A tyrosine, flanked along its helix by a serine, a phenylalanine and a methionine, is the landmark of this site on a DUF3958 family protein from Enterococcus. The site is helical and mixes hydrophobic side chains with charged ones. The binder was a 63-residue minibinder with an N-terminal loop and three helices.

Target sequence: MENREEHINKKLSQLTADQEMNRKQRWRLEELERDCQRLSMQHEAFLSEIIQTTQDKKSIHYFSEMEEEIVHLHKRNFSDLEDKKESLQAEAKELIHSENALLQERKDNQLLE

Starting binder: MPKLKFSPYLTPENLAELEAFPEDGVEEYLEREGVSPDELIRRLRARGTPASEDAARIAERLR

This is the structural model for those sequences.
């Protein structure tokens, strides 16, 4: 049978694993955001240069439509990444609160012996 | 013009699709209009700016 301190320590171990996963996910999210920013800038620059080399209205219209579509997609990407970032930050705060509560519970249990 | 299906979760596959999208659209246009990728590259390099050279390097992928 698991005693109370062993139960608390088991929960703390799982919480530590959850915190590590949250940190890895936040790190990956930051990398994705940087990649999306780089791609957005590259896409805009690429299409702008193609439009500038193109002289006819038909071609300009085609690439301008493509640029508009790409801008909308990047906007949606950044919005989704921001939402996920906020969710992970809220989770990180909740994990810290849970850790502090468990650490206090362990201290209280140890004082009761 | 190609249609992008955007996932709410960015994966390496989604990033690769996104990176390729402008290239695929340009390739489709060039094929439709009968313009060679080499001619596009020549026009971009003839401009002689850092931005046009970067665009030419991307257009090399259409060869």
């Amino acid at each position: 049978m698991e005693n109370r301190e062993e139960h608390i320590n088991k929960k703390l171990s799982q919480l530590t694993a959850d915190q590590e996963m949250n940190r890895k996910q936040r790190w990956r999210l930051e990398e994705l955001e940087r990649d999306c920013q780089r791609l957005s800038m590259q896409h805009e620059a690429f299409l702008s240069e193609i439009i500038q080399t193109t002289q006819d209205k038909k071609s300009i219209h085609y690439f301008s439509e493509m640029e508009e579509e790409i801008v909308h997609l990047h906007k949606r990407n950044f919005s989704d990444l921001e939402d996920k970032k906020e969710s992970l930050q809220a989770e990180a705060k909740e994990l810290i609160h849970s850790e502090n509560a468990l650490l206090q519970e362990r201290k209280d249990n140890q004082l009761l012996e | 013009m190609p249609k992008l299906k955007f996932s709410p979760y960015l994966t390496p596959e989604n990033l690769a699709e996104l990176e390729a999208f402008p290239e695929d659209g340009v390739e489709e246009y060039l094929e439709r209009e009968g313009v060679s990728p080499d001619e596009l590259i020549r026009r971009l390099r003839a401009r002689g700016t850092p931005a046009s050279e970067d665009a030419a390097r991307i257009a090399e992928r259409l060869r």

All structures and binding effects here were predicted by computation, not measured in a lab. Each trial mutated the reference, meaning the best design so far, which at first was the starting binder.

## Trial 1: L15Q and R32M

In binder helix 1, Leu15 packed against the target's Leu32 and Leu39, while Arg32 grazed its Tyr62. Predicted affinity was lower with the pair, so the reference stayed. Gln15 found no steady partner, Met32 lay against target Lys58 and Ser59, and the binder shifted. Losing a hydrophobic anchor may have outweighed the methionine's new contacts.

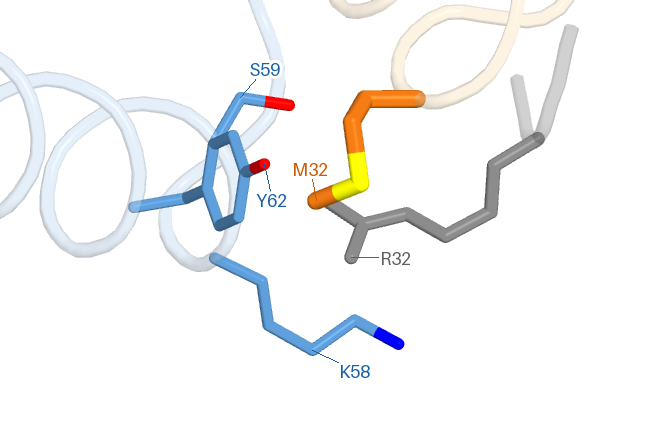
R32M near target Lys58, Ser59 and Tyr62, with the old binder laid onto the new pose (old side chain gray, new orange, target residues blue). These views use one predicted model apiece and draw its polar contacts as dashes; the text follows the consensus of the predictions, so the two can differ.

## Trial 2: P22V

Pro22, in binder helix 1, rested on target His43, Phe46 and Ile70. Computed binding went up, and P22V entered the reference. Valine kept those partners, and binder Leu15 gained target Cys36, although binder Leu18 lost its backbone hydrogen bond to His43. Valine may fit this largely hydrophobic patch better, and it restores the backbone NH that proline lacks.

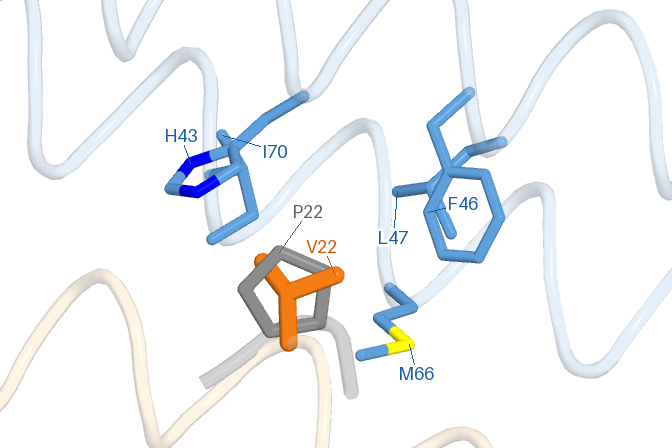
P22V among target His43, Phe46 and Ile70.

## Trial 3: F21R and R61Q

The binder's Phe21 covered target Met66, Glu69 and Ile70, and Arg61 in helix 3 brushed target Gln42. The predicted effect was strongly negative, and both mutations were dropped. Arg21 formed a salt bridge with Glu69 but lost Ile70, Gln61 made no lasting contact, and the pose moved. An exposed salt bridge was probably poor compensation for aromatic packing.

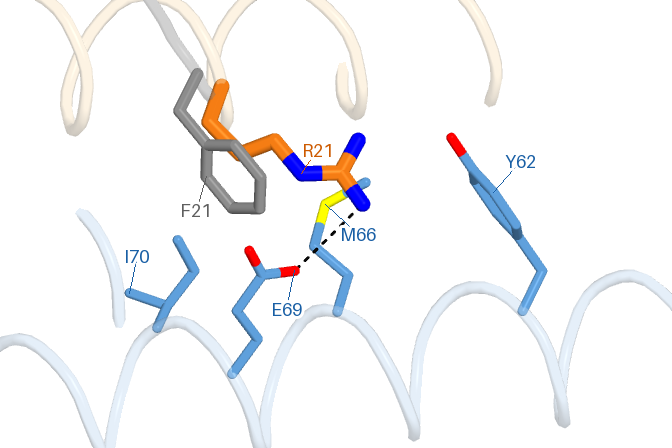
F21R beside target Met66, Glu69 and Ile70.

## Trial 4: T11S

Thr11, in the binder's loop, only skimmed target Leu32. Predicted affinity was essentially unchanged, and the reference stood. Serine made the same faint contact, so the missing methyl group apparently contributed little.

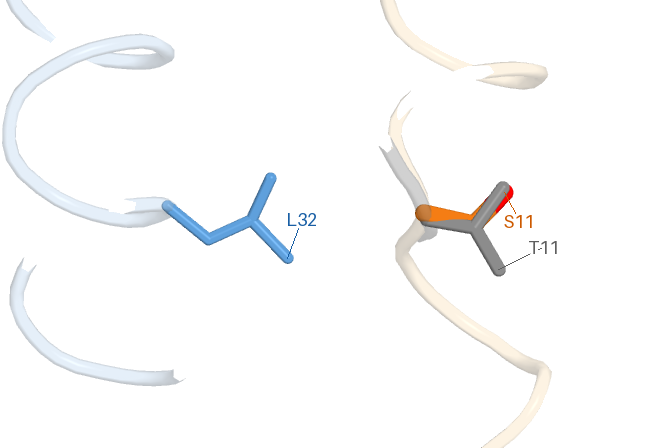
T11S next to target Leu32.

## Trial 5: G25Y and I58F

Binder Gly25 made a backbone hydrogen bond to target Tyr62, and Ile58 in helix 3 packed on target Gln42 and Phe46. Together the mutations were expected to reduce affinity, and neither was kept. Tyr25 preserved the bond and added packing on target Tyr62, Phe63 and Met66, but Phe58 lost Gln42 and binder Val22 lost Phe46. The added bulk may have disturbed neighboring packing.

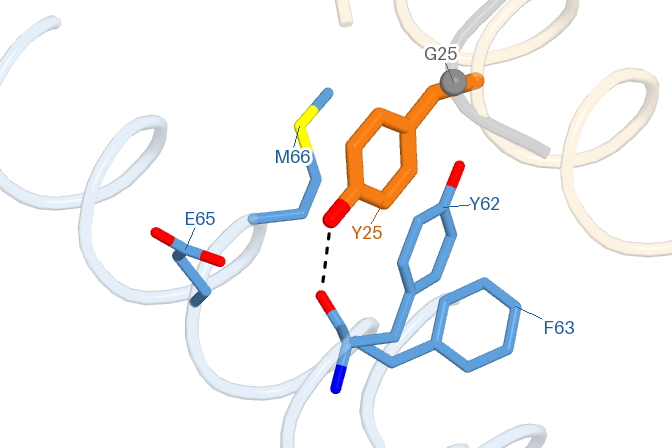
G25Y against target Tyr62, Phe63 and Met66.

## Trial 6: V26A and L40G

Binder Val26 touched target Phe46 and Ile50, and Leu40 in helix 2 also met Ile50. Computed binding fell sharply, leaving the reference in place. No reliable bound arrangement emerged. Trimming both side chains presumably left a hollow over this hydrophobic patch, and glycine may also have destabilized helix 2.

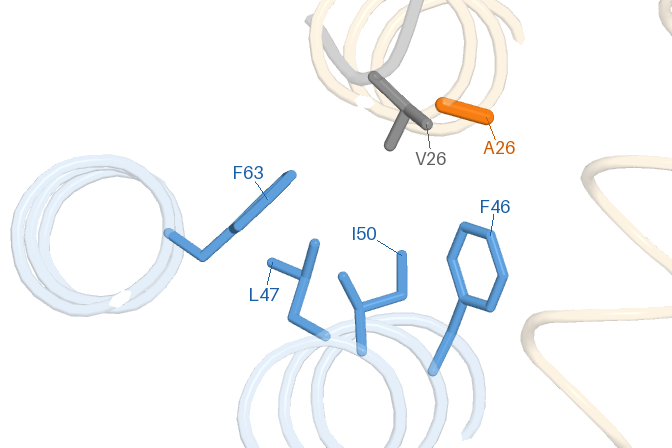
V26A laid onto the earlier design's pose, near target Phe46, Ile50 and Phe63.

## Trial 7: M1L and R43K

The binder's Met1 had no consistent target contact, while Arg43 in helix 2 leaned on target Thr53. The predicted effect was neutral, so the pair was set aside. Leu1 reached target Tyr62 and Met66, and Lys43 still met Thr53. Contacts made by a flexible chain end may be worth little.

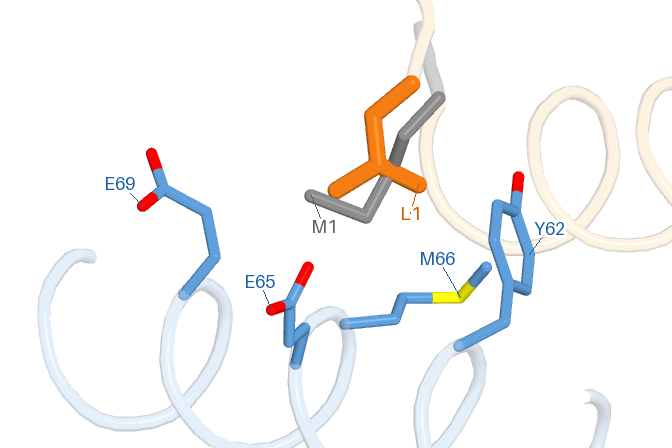
M1L near target Tyr62, Glu65 and Met66.

## Trial 8: L10V and Y29W

Leu10 in the binder's loop sat on target Leu32, Asn77 and Leu81. At the far end of helix 1, Tyr29 hydrogen-bonded to target Ser59 and packed against Ser59, Tyr62 and Phe63. Predicted affinity was higher, and both mutations were carried forward. Each kept its old contacts, with Val10 adding target Asp80 and Trp29 adding Ile50. The larger ring plausibly covered more hydrophobic surface while still donating a hydrogen bond, though either mutation could account for the gain.

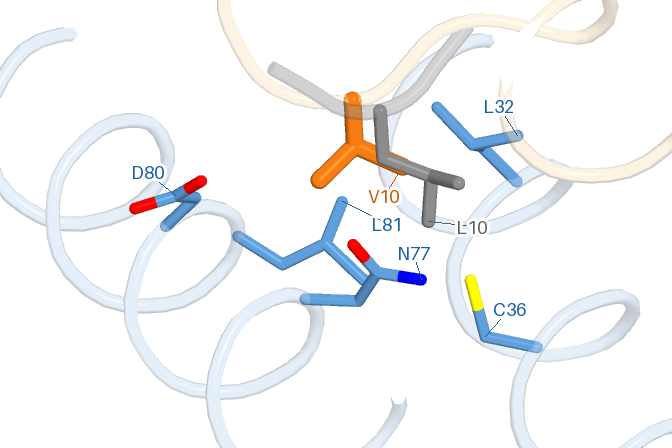
L10V among target Leu32, Asn77, Asp80 and Leu81.

## Trial 9: G25N

Binder Gly25 still held target Tyr62 through its backbone. Computed binding barely moved, and glycine stayed. Asn25 added another hydrogen bond to Tyr62 and touched target Met66, but binder Phe21 lost Met66 and Glu69, and Val26 lost target Phe46. The gains and losses seem to have canceled.

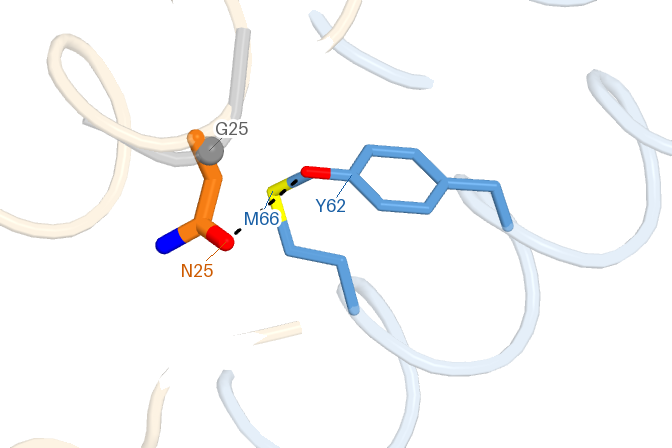
G25N beside target Tyr62 and Met66.

## Trial 10: F6T

Phe6, in the binder's loop, had no regular partner on the target. Threonine left predicted affinity about level and was not adopted. It just reached target Arg76, suggesting that little depended on the ring here.

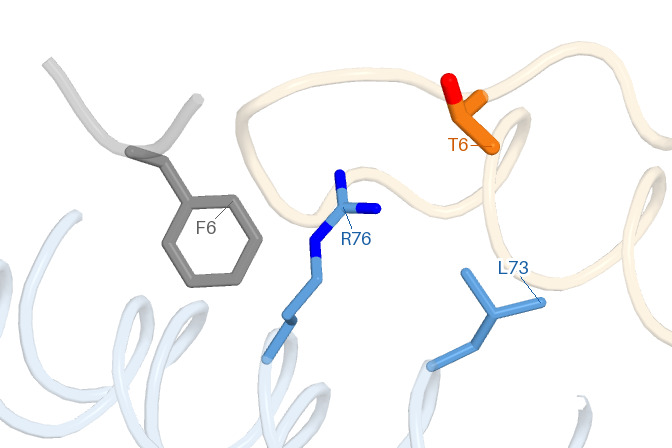
F6T near target Leu73 and Arg76, with the old binder laid onto the new pose.

## Trial 11: E28D and R61Y

Binder Glu28 and Arg61 lightly touched target Tyr62 and Gln42, respectively. No real change in affinity was predicted, and the reference held. Asp28 stayed at the fringe of Tyr62, and Tyr61 made no stable contact. Both positions looked peripheral, which makes F21R the likelier cause of the drop in trial 3.

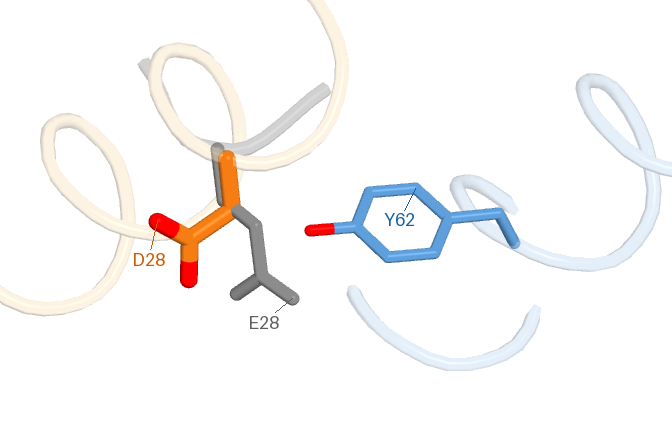
E28D next to target Tyr62.

## Trial 12: E28L and W29I

Binder Glu28 grazed target Tyr62, while Trp29 spanned target Ile50, Ser59, Tyr62 and Phe63 and hydrogen-bonded to Ser59. Predicted affinity was far lower, and the pair was discarded. The binder could not be placed with confidence. Isoleucine has neither a broad ring nor a side-chain hydrogen-bond donor, making W29I the main suspect, although E28L was never tested alone.

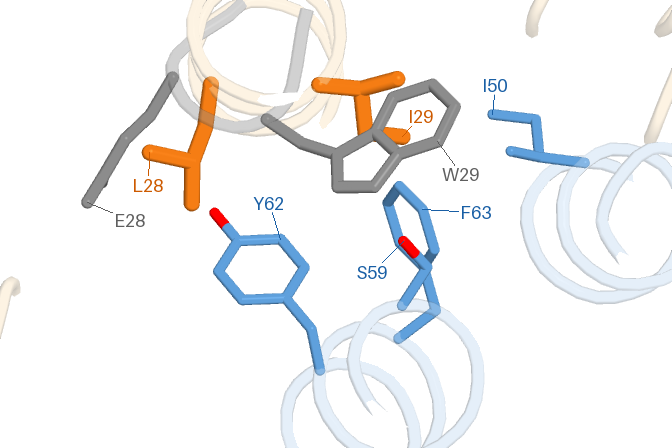
W29I and E28L laid onto the earlier design's pose, near target Ile50, Ser59, Tyr62 and Phe63.

## Trial 13: Y9F

Tyr9 in the binder's loop lay against target Asp80. Removing its hydroxyl had a negligible predicted effect, so the reference was retained. Phe9 no longer held that contact, which was probably dispensable.

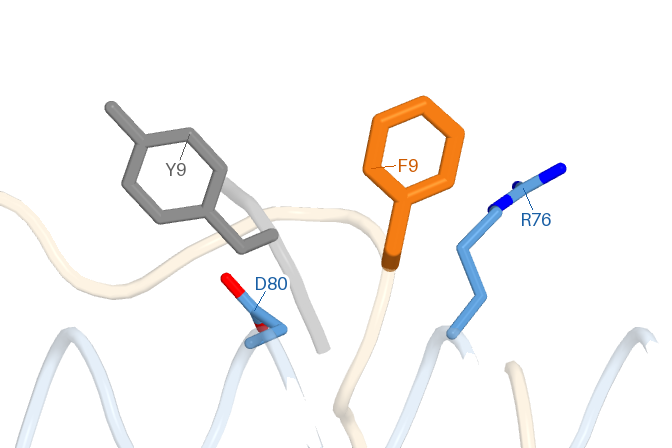
Y9F near target Arg76 and Asp80.

## Trial 14: F6M and G25H

Binder Phe6 lacked a steady contact, and Gly25 offered its backbone to target Tyr62. Computed binding stayed about the same, and neither mutation was kept. Met6 packed on target Leu73 and made a backbone hydrogen bond to Arg76. His25 kept the Tyr62 bond and packed on Tyr62 and Met66, but binder Phe21 lost Met66 and Val26 lost target Phe46. Again, a side chain at position 25 seemed to gain contacts at its neighbors' expense.

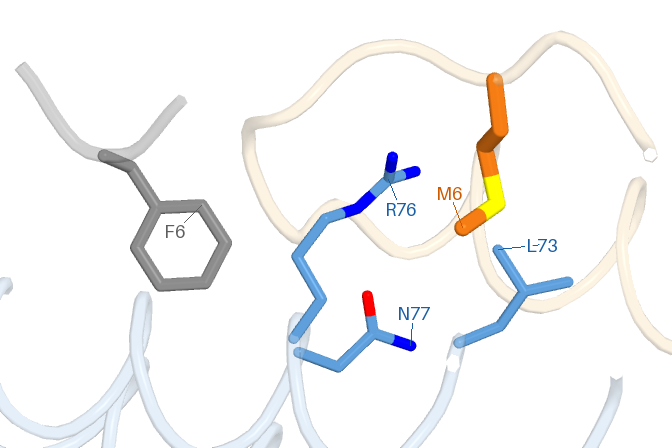
F6M near target Leu73, Arg76 and Asn77, with the old binder laid onto the new pose.

## Trial 15: Y9N

This mutation removed the ring of binder Tyr9, which rested on target Asp80. Affinity was predicted to hold steady, and tyrosine remained. Asn9 scarcely reached Asp80, further evidence that this contact mattered little.

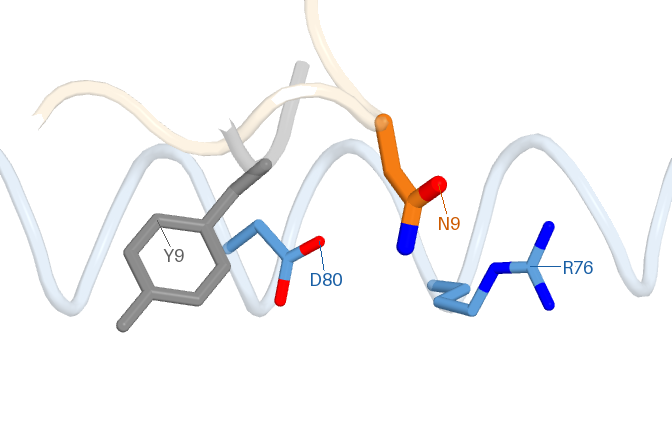
Y9N near target Arg76 and Asp80.

## Trial 16: L18N and A51P

Leu18 in binder helix 1 packed against target Ile70 and His74, and Ala51 in helix 3 against target Glu49. The predicted effect was close to nil, so the reference was unchanged. Asn18 met target Leu73 instead, and Pro51 kept Glu49. The contacts do not explain why losing the leucine was tolerated.

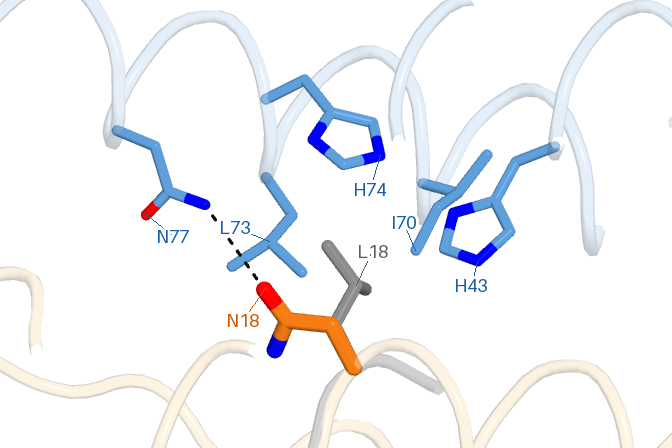
L18N among target Ile70, Leu73 and His74.

## Trial 17: P8G and V26T

Pro8 in the binder's loop had no persistent target contact, while Val26 touched target Phe46 and Ile50. The pair was expected to enhance affinity and joined the reference. Gly8 brushed target Asp80, Thr26 kept Phe46 but traded Ile50 for Phe63, and binder Val22 gained target Met66. Threonine preserves valine's branched shape, and glycine may have let the loop settle, but their contributions could not be separated.

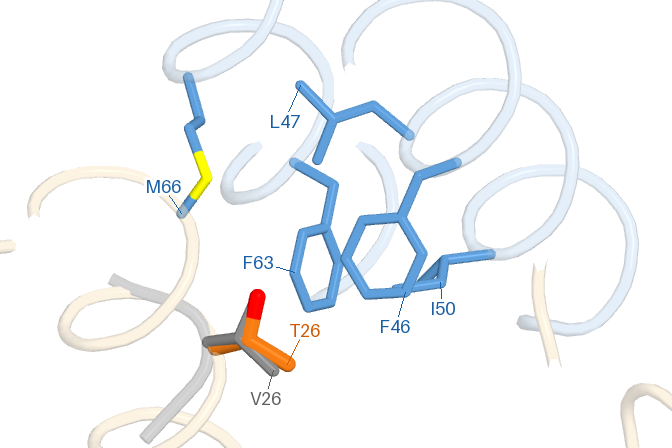
V26T among target Phe46, Ile50 and Phe63.

## Trial 18: L15K and A55G

Binder Leu15 nestled among target Leu32, Asp35, Cys36 and Leu39, and Ala55 in helix 3 sat on target Phe46 and Glu49. Computed binding went down, and the mutations were not kept. Lys15 formed a salt bridge with Asp35 but lost Leu39, while Gly55 hardly touched Phe46. Both swaps probably cost hydrophobic packing that the salt bridge could not repay.

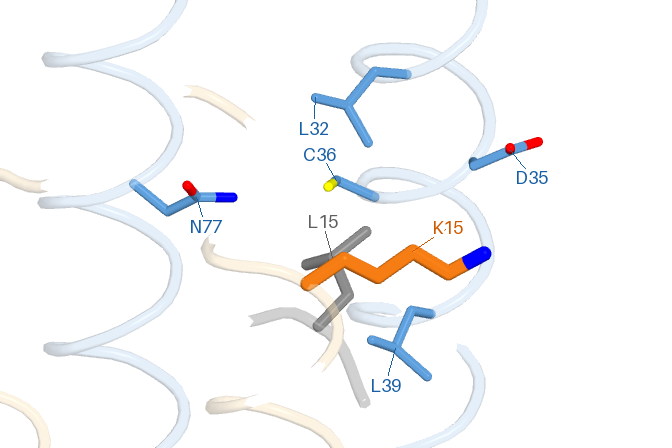
L15K among target Leu32, Asp35, Cys36 and Leu39.

## What the target wants

The best design came from trial 17 and carried P8G, L10V, P22V, V26T and Y29W. Its predicted affinity was far higher than the starting binder's, and its interface was modelled with confidence.

Final binder: MPKLKFSGYVTPENLAELEAFVEDGTEEWLEREGVSPDELIRRLRARGTPASEDAARIAERLR

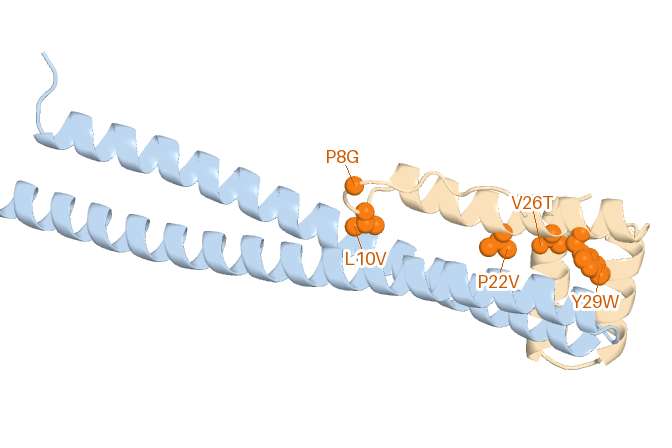
The final complex, with the target pale blue, the binder pale orange and side chains that differ from the start as orange spheres.

The predictions favor a mostly hydrophobic face along binder helix 1. That means leucine at 15 for target Leu32 and Leu39, an aromatic ring at 21 for Met66 and Ile70, and valine at 22 for His43, Phe46 and Ile70. Position 26 suits a small branched residue against target Phe46, and 29 a large aromatic that can hydrogen-bond to Ser59 beside Tyr62 and Phe63. Glycine suffices at 25, where the backbone bonds to Tyr62.

Around that face, binder Val10 covered target Leu32 and Leu81, Leu40 met Ile50, and Ala55 and Ile58 sat on Phe46. Binder Arg47, never mutated, formed a salt bridge with target Glu49. Binder positions 6, 9, 11 and 61 looked permissive.

Although the evidence comes from paired mutations, the predictions argue against polar or charged residues at binder positions 15 and 21, even when a salt bridge forms. They also disfavor losing the ring at 29, stripping side chains that face target Phe46 and Ile50, and placing bulky aromatics at 25 and 58 together.